# Designing a minibinder against a bacterial TGS domain-containing protein

The target is a bacterial TGS domain-containing protein, or possibly one domain of it. The site spans helices, strands and loops, mixing hydrophobic side chains with acidic ones. The binder has 82 residues in three helices. All structures and changes in binding described here come from computation, with no experimental measurement.

Target sequence: MSEALITESEPLTFTLPDGSLKLVRKGTTLQNVAESIDSSVAKNAVYAEIDGQYIDLIEAVQKSGTLNIITLFDEEALDPCTLEQLEGECKSILHLVLDIYK

Starting binder: MSKEELEKAEMDLDELLEQLKELLKEKGVSDEKIDEIDDAFYEKAGKIIEKMKSKGVSDKKIFIAYRYMAKILRRLMEIIAN

Structure prediction before any mutation:
């Protein structure tokens, strides 16, 4: 037996849009939940909904529910022209800042 | 998407930019270069939002753009802090 046994965190259960279940430790951020589902989803995620209610990706999960992670490439999100411009300008800002910082 | 949620997303973005600027200052970046970053952010990101608003794009889509930009600023701060 071991004192190193585990954390008291109760798992939360999220129902994903395809009907599958995802077990998540209470207090995990939505960004980290997205990462545990799929790295491509996490990379493109912009916000989440739990039971149809908006929640920011930096917020920690507290209750089980139906989870929908909204990505930049969802068909309802942005038109392709606007998305390309947004991504391009954000990439330009990223490069500018990193070049200055070095 | 409520008006309040949209306004908060915009305010969060402004706050994140200020946090990035303070982090850069702590890392020894000159005020001149920090001002260059501030100007570039306004020109590039602000013009996209205004273009979307002028085209009548829904508040939900503008909110998505704000959230994406916030994500980029947070990613920058993670890189710089580490």
């Amino acid at each position: 037996m071991s004192e190193a046994l585990i954390t008291e965190s109760e798992p939360l259960t999220f129902t994903l849009p395809d009907g599958s279940l995802k077990l998540v430790r209470k207090g995990t951020t939505l960004q980290n939940v997205a990462e545990s589902i799929d790295s491509s989803v996490a990379k493109n995620a912009v916000y989440a909904e739990i039971d149809g209610q908006y929640i920011d990706l930096i917020e920690a999960v507290q209750k089980s529910g139906t989870l929908n992670i909204i990505t930049l490439f969802d068909e309802e999100a942005l038109d392709p022209c606007t998305l390309e411009q947004l991504e391009g300008e954000c990439k330009s800002i990223l490069h500018l800042v990193l070049d200055i910082y070095k | 998407m409520s008006k309040e949620e949209l306004e908060k997303a915009e305010m969060d973005l402004d706050e994140l930019l200020e946090q990035l600027k303070e982090l850069l200052k702590e890392k020894g970046v000159s005020d001149e270069k920090i001002d260059e970053i501030d100007d570039a952010f306004y020109e590039k990101a602000g013009k996209i939002i205004e273009k979307m608003k002028s085209k009548g794009v829904s508040d939900k889509k503008i909110f998505i753009a704000y959230r994406y930009m916030a994500k980029i600023l947070r990613r920058l701060m993670e890189i710089i802090a580490n």

Each candidate carries mutations in the binder and is compared with the template, the best design so far. Mutations are carried forward only when a candidate becomes the template.

## Along binder helices 2 and 3

What happens when Lys51, in helix 2, changes to Leu?

Result: Predicted affinity holds steady. Lysine hydrogen-bonds to the target's Gln85, whereas leucine simply rests against it. That bond appears dispensable, or the nonpolar contact makes up for it.

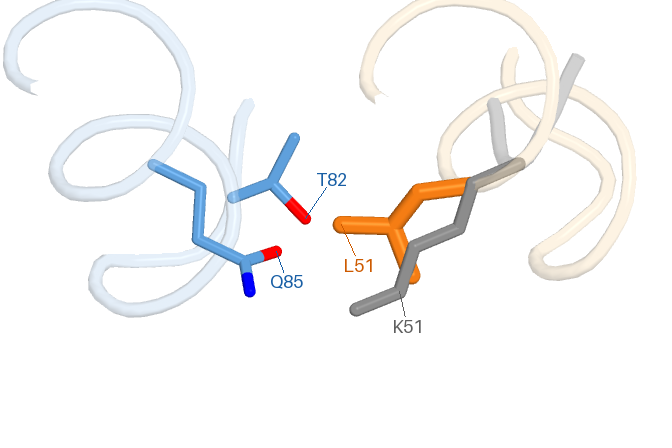
Lys51 to Leu beside target Thr82 and Gln85, with the old side chain gray, the new one orange and target residues blue. Throughout, dashed lines are the polar contacts of just the one model drawn; the description keeps to bonds found in a majority of the models.

What does Ile72 to Thr do in helix 3?

Result: Predicted affinity is about the same. The smaller, more polar threonine still meets target Cys90, so the full bulk of isoleucine seems unnecessary. Elsewhere, the binder gains contacts with target Tyr101 and Glu76 but loses a backbone hydrogen bond to Tyr101.

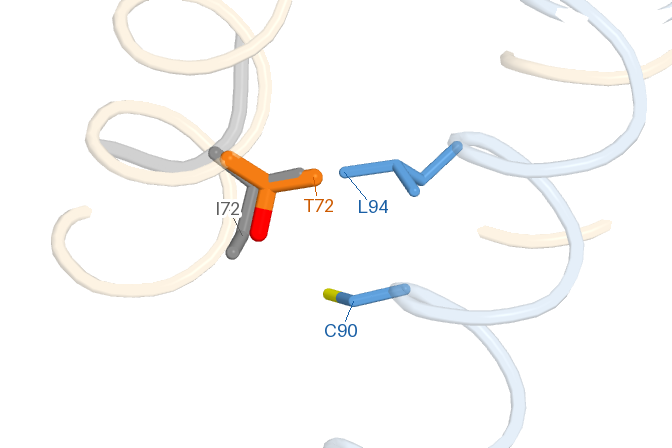
Ile72 to Thr, with target Cys90 and Leu94.

How does helix 3 respond to Lys61 to Gln together with Arg67 to Met?

Result: There is little change in predicted affinity. Gln61 stays against target Leu78 and adds a hydrogen bond to the backbone of Ala77. Met67 keeps arginine's contact with target Val46 but gives up its hydrogen bond to Tyr54 and salt bridge with Asp56. Gains and losses may cancel.

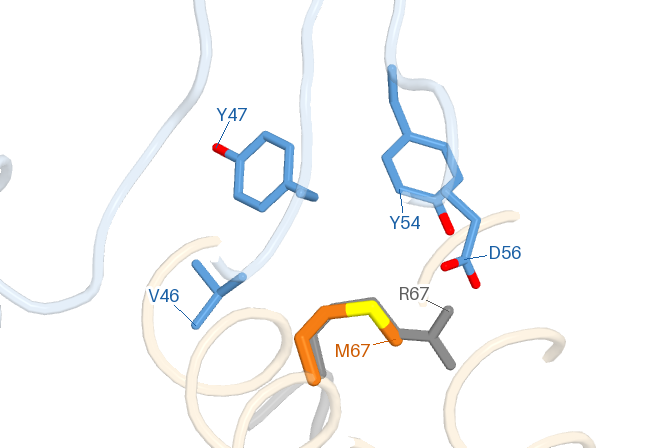
Arg67 to Met, with target Val46, Tyr47, Tyr54 and Asp56.

What follows from Phe63 to Leu and Tyr68 to Lys, both in helix 3?

Result: Predicted affinity falls sharply, and the binder has no reliable modelled position. In the template, Phe63 lies against target Tyr47 and Tyr54, while Tyr68 nestles among Val46, Leu72, Leu86, Glu87 and Cys90. Removing both rings and bringing a charge into mostly nonpolar surroundings probably undermines the interface, though the two effects cannot be separated.

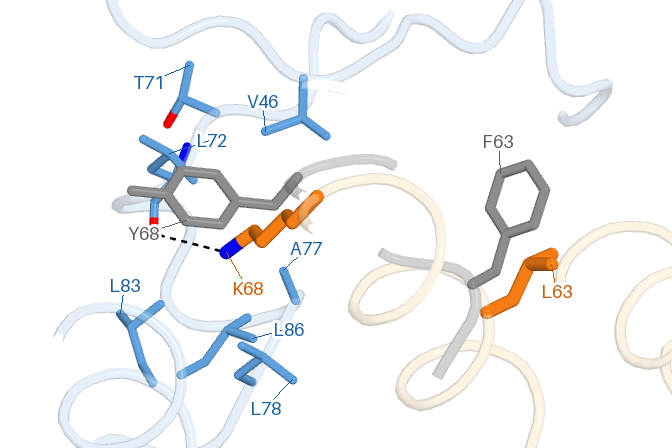
Phe63 to Leu and Tyr68 to Lys, with target residues including Val46, Leu72 and Leu86.

## The middle of binder helix 3

What if Arg67 to Met is paired with Ala70 to Ile?

Result: Predicted affinity rises, and this candidate becomes the template. Met67 again keeps target Val46 and gives up arginine's polar bonds, while binder Met1 now reaches target Tyr47. Position 70 has no lasting target contact before or after. Isoleucine might support the binder's own fold, but neither mutation is tested alone.

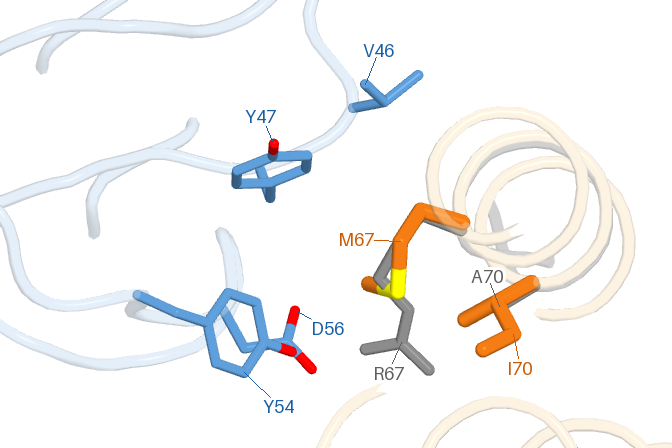
Arg67 to Met and Ala70 to Ile, with target Val46, Tyr47, Tyr54 and Asp56.

What is the effect of Met67 to Phe with Met69 to Tyr?

Result: A large fall in predicted affinity follows. Both rings add contacts: Phe67 touches target Tyr54 as well as Val46, and Tyr69 touches Cys90 as well as Leu86. However, binder Met1 leaves target Tyr47 and binder Leu24 leaves Val97. Rigid rings may fit less well than flexible methionines, disturbing the interface farther away.

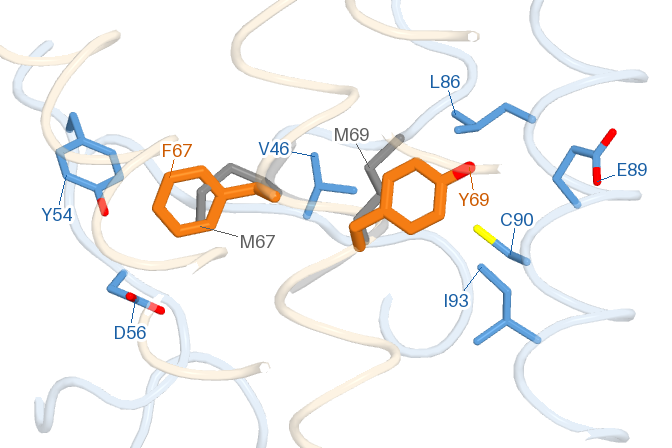
Met67 to Phe and Met69 to Tyr, with target residues including Val46, Tyr54, Leu86 and Cys90.

How does a candidate fare with Lys61 to Ile, Ala65 to Ser, Met67 to Phe and Ile80 to Val?

Result: Predicted affinity falls steeply. Ile61 and Val80 keep their predecessors' partners, Ser65 only grazes target Leu78 and Leu86, and Phe67 meets Val46 and Tyr47. The binder's Met1 and Leu24 lose the same contacts as in the previous candidate. That makes the shared Phe67 a suspect, although serine's poor helix propensity could also matter.

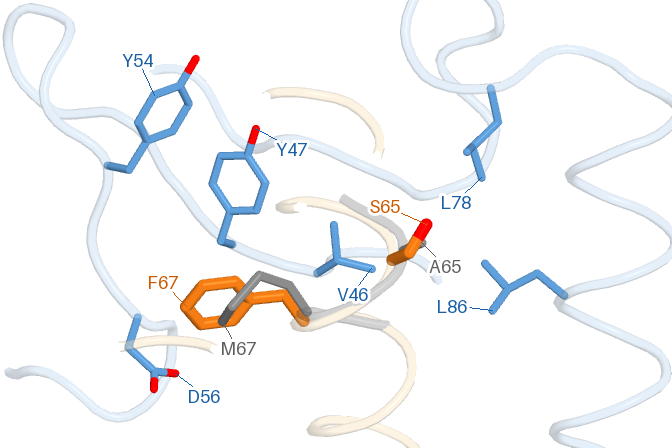
Met67 to Phe and Ala65 to Ser, with target residues including Val46, Tyr47, Leu78 and Leu86.

What about Asp12 to Lys, in helix 1, combined with Ile72 to Thr?

Result: The pair raises predicted affinity and enters the template. Thr72 sits against target Cys90, which isoleucine had come to touch only lightly, and binder Lys55 gains a salt bridge with target Asp79. Position 12 makes no persistent contact, but a positive charge may suit this acidic target. Thr72 alone was neutral on the earlier template, which hints at a role for Lys12 without proving it.

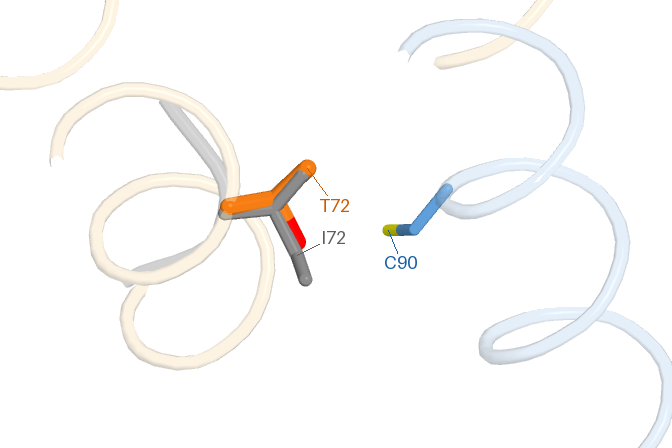
Ile72 to Thr beside target Cys90.

What comes of Met67 to Ile with Lys71 to Asp?

Result: Predicted affinity falls a long way, and no dependable binding arrangement emerges. The template's Met67 lies against target Val46, Tyr47 and Tyr54, and its Lys71 hydrogen-bonds to the backbone of Ala42, Lys43 and Ala45. Aspartate is short and cannot donate those bonds, a likely cause, though branched isoleucine may also fit poorly.

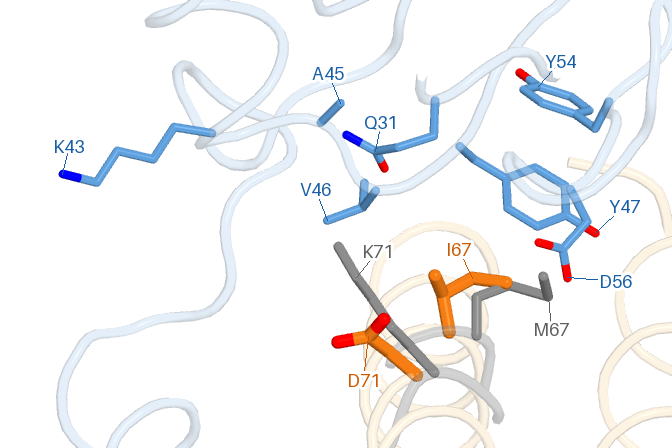
Met67 to Ile and Lys71 to Asp, with target residues including Lys43, Ala45, Val46 and Tyr47.

## Around the rim

What does Ile62 to Lys do near the start of helix 3?

Result: Predicted affinity rises, so Lys62 joins the template. Neither side chain keeps a contact with the target. Helix 2 gains contacts with target Ser92, Glu89 and Cys81, but loses its Thr82 contact, Gln85 hydrogen bond and Asp79 salt bridge. These exchanges offer no clear explanation, and longer-range attraction to the acidic target is one possibility.

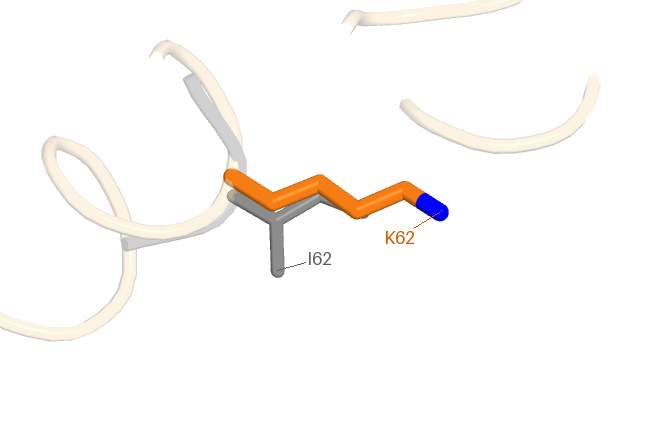
Ile62 to Lys, with no target residue near enough to draw.

What happens with Glu5 to Asp, Glu15 to Arg, Lys47 to Arg and Lys61 to Gln, spread over all three helices?

Result: Predicted affinity rises, and all four are carried forward. Asp5 settles against target Tyr54, which glutamate only brushed. Arg47 adds a salt bridge to the existing contact with target Glu89, Gln61 hydrogen-bonds to the backbone of Ala77, and Arg15 has no regular partner. Binder Lys12 also forms a salt bridge with target Asp56. Better charge matching is plausible, but no single mutation can take the credit.

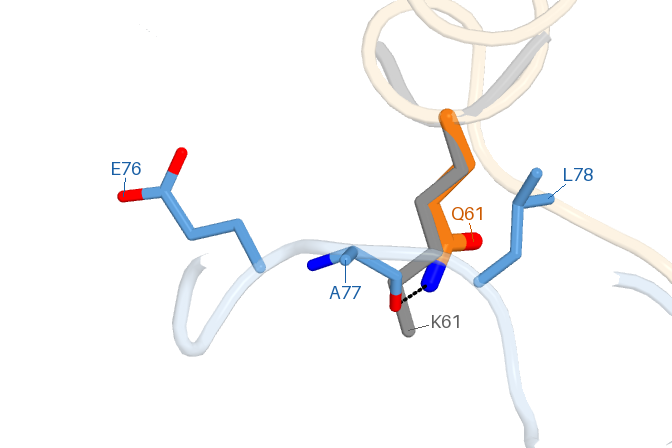
Lys61 to Gln, with target Glu76, Ala77 and Leu78.

How do Arg47 to Glu and Lys55 to Leu affect helix 2?

Result: Predicted affinity stays roughly level. Glu47 replaces the salt bridge with a like charge near target Glu89. Lys55 lay against target Asp79 and Cys81, whereas leucine only skims Asp79 and Thr82. This edge seems forgiving, perhaps because water screens its charges.

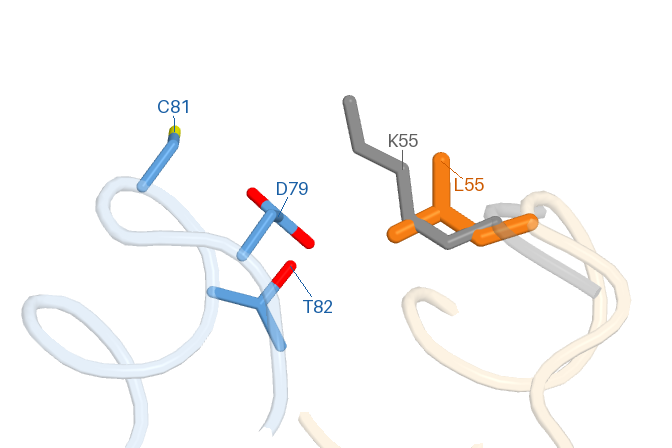
Lys55 to Leu, with target Asp79, Cys81 and Thr82.

What follows from Lys27 to Arg in helix 1 and Arg74 to Leu in helix 3?

Result: The fall in predicted affinity is large. Arg27 preserves the contact with target Tyr101. Leu74 loses arginine's salt bridge with target Asp56 and hardly reaches Ile58, making it the likelier cause. Position 67 gave up a bridge to the same aspartate without apparent harm, so a salt bridge's value probably depends on its setting.

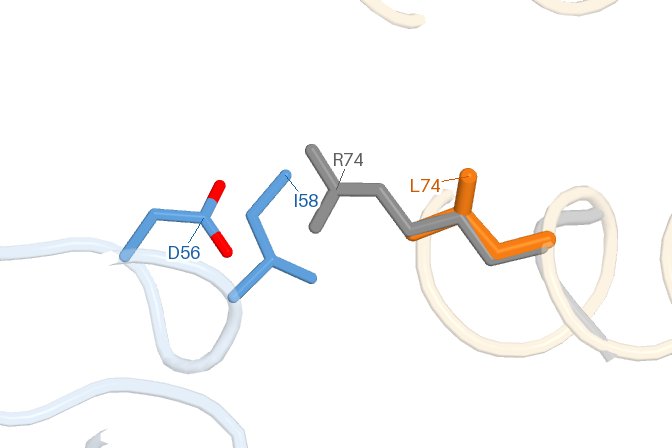
Arg74 to Leu, with target Asp56 and Ile58.

## Facing the target's helices and loops

What do Glu36 to Asp and Phe41 to Leu do in helix 2?

Result: Predicted affinity is essentially unchanged. Asp36 loses only faint contacts with target Leu96 and Ile100, and Leu41 takes over the ring's contact with Ile93. A hydrophobic side chain seems sufficient there, aromatic or not.

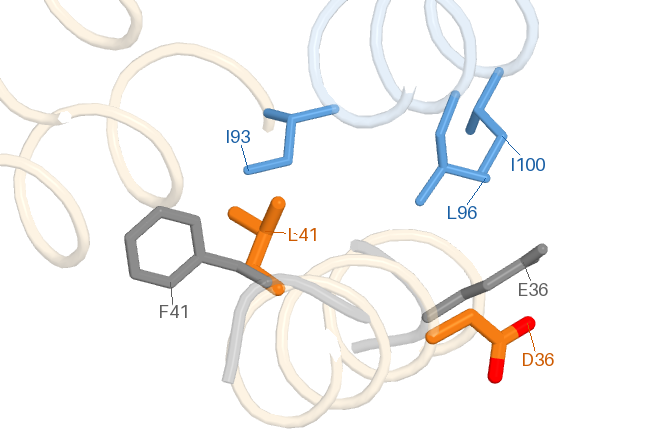
Glu36 to Asp and Phe41 to Leu, with target Ile93, Leu96 and Ile100.

How does the binder fare with Lys12 to Arg, Lys44 to Leu, Lys60 to Asp and Lys71 to Arg?

Result: Predicted affinity falls markedly. Arg12 keeps the bridge to target Asp56 and adds a hydrogen bond to Tyr54. However, Leu44 loses the hydrogen bond to target Ser92, Asp60 loses the salt bridge with Glu76, and Arg71 bonds to the backbone of Lys43 and Ala45 but no longer Ala42. Any of these losses could contribute.

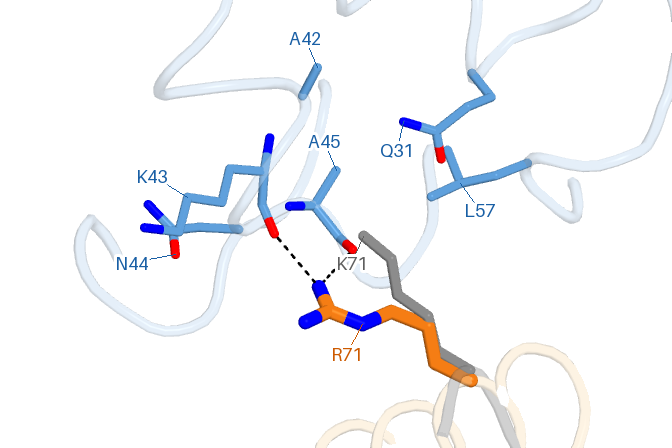
Lys71 to Arg, with target residues including Ala42, Lys43 and Ala45.

What is the effect of Ala65 to Leu, in helix 3?

Result: Predicted affinity falls. Both side chains touch target Leu86, but with leucine, binder Arg47 loses close contact with target Glu89 and binder Lys55 leaves Cys81. The extra bulk probably nudges the surfaces apart.

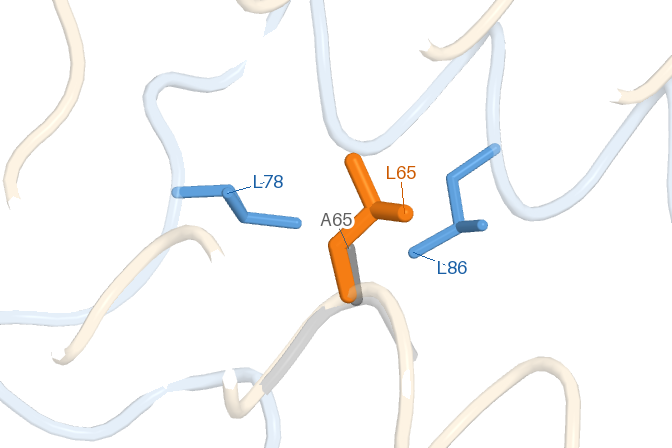
Ala65 to Leu, with target Leu78 and Leu86.

## The whole interface

The best design is the template that acquired Asp5, Arg15, Arg47 and Gln61, on top of Met67, Ile70, Lys12, Thr72 and Lys62. Its predicted affinity is far above the starting binder's, and its interface is modelled with confidence.

Final binder: MSKEDLEKAEMKLDRLLEQLKELLKEKGVSDEKIDEIDDAFYEKAGRIIEKMKSKGVSDKQKFIAYMYMIKTLRRLMEIIAN

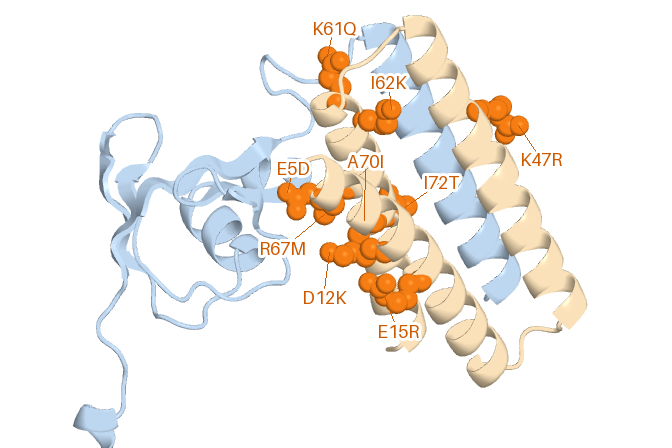
The final complex, with the target pale blue, the binder pale orange and side chains that differ from the start as orange spheres.

The predictions favor an interface carried by binder helix 3. It has aromatic Phe63 against target Tyr47 and Tyr54, Tyr68 in the largely nonpolar patch around Leu86, flexible Met67 over Val46, and a small Ala65. Lys71 donates hydrogen bonds to the target backbone, and Arg74 pairs with target Asp56. Except for Ala65, support for these choices comes from combined mutations.

Hydrophobic binder residues 24, 37, 41, 48, 76 and 80 cover the target's helical surface from Leu86 to Tyr101, though most are untested. Binder positions 41, 47, 51, 55 and 72 tolerate the substitutions tried. Added positive charge around the rim tends to be favored, as does keeping Lys44 and Lys60.

The predictions argue against bulk at binder position 65 and against the combinations that put rings at 67 and 69, remove the rings at 63 and 68, replace Lys71 or strip the charge from 74.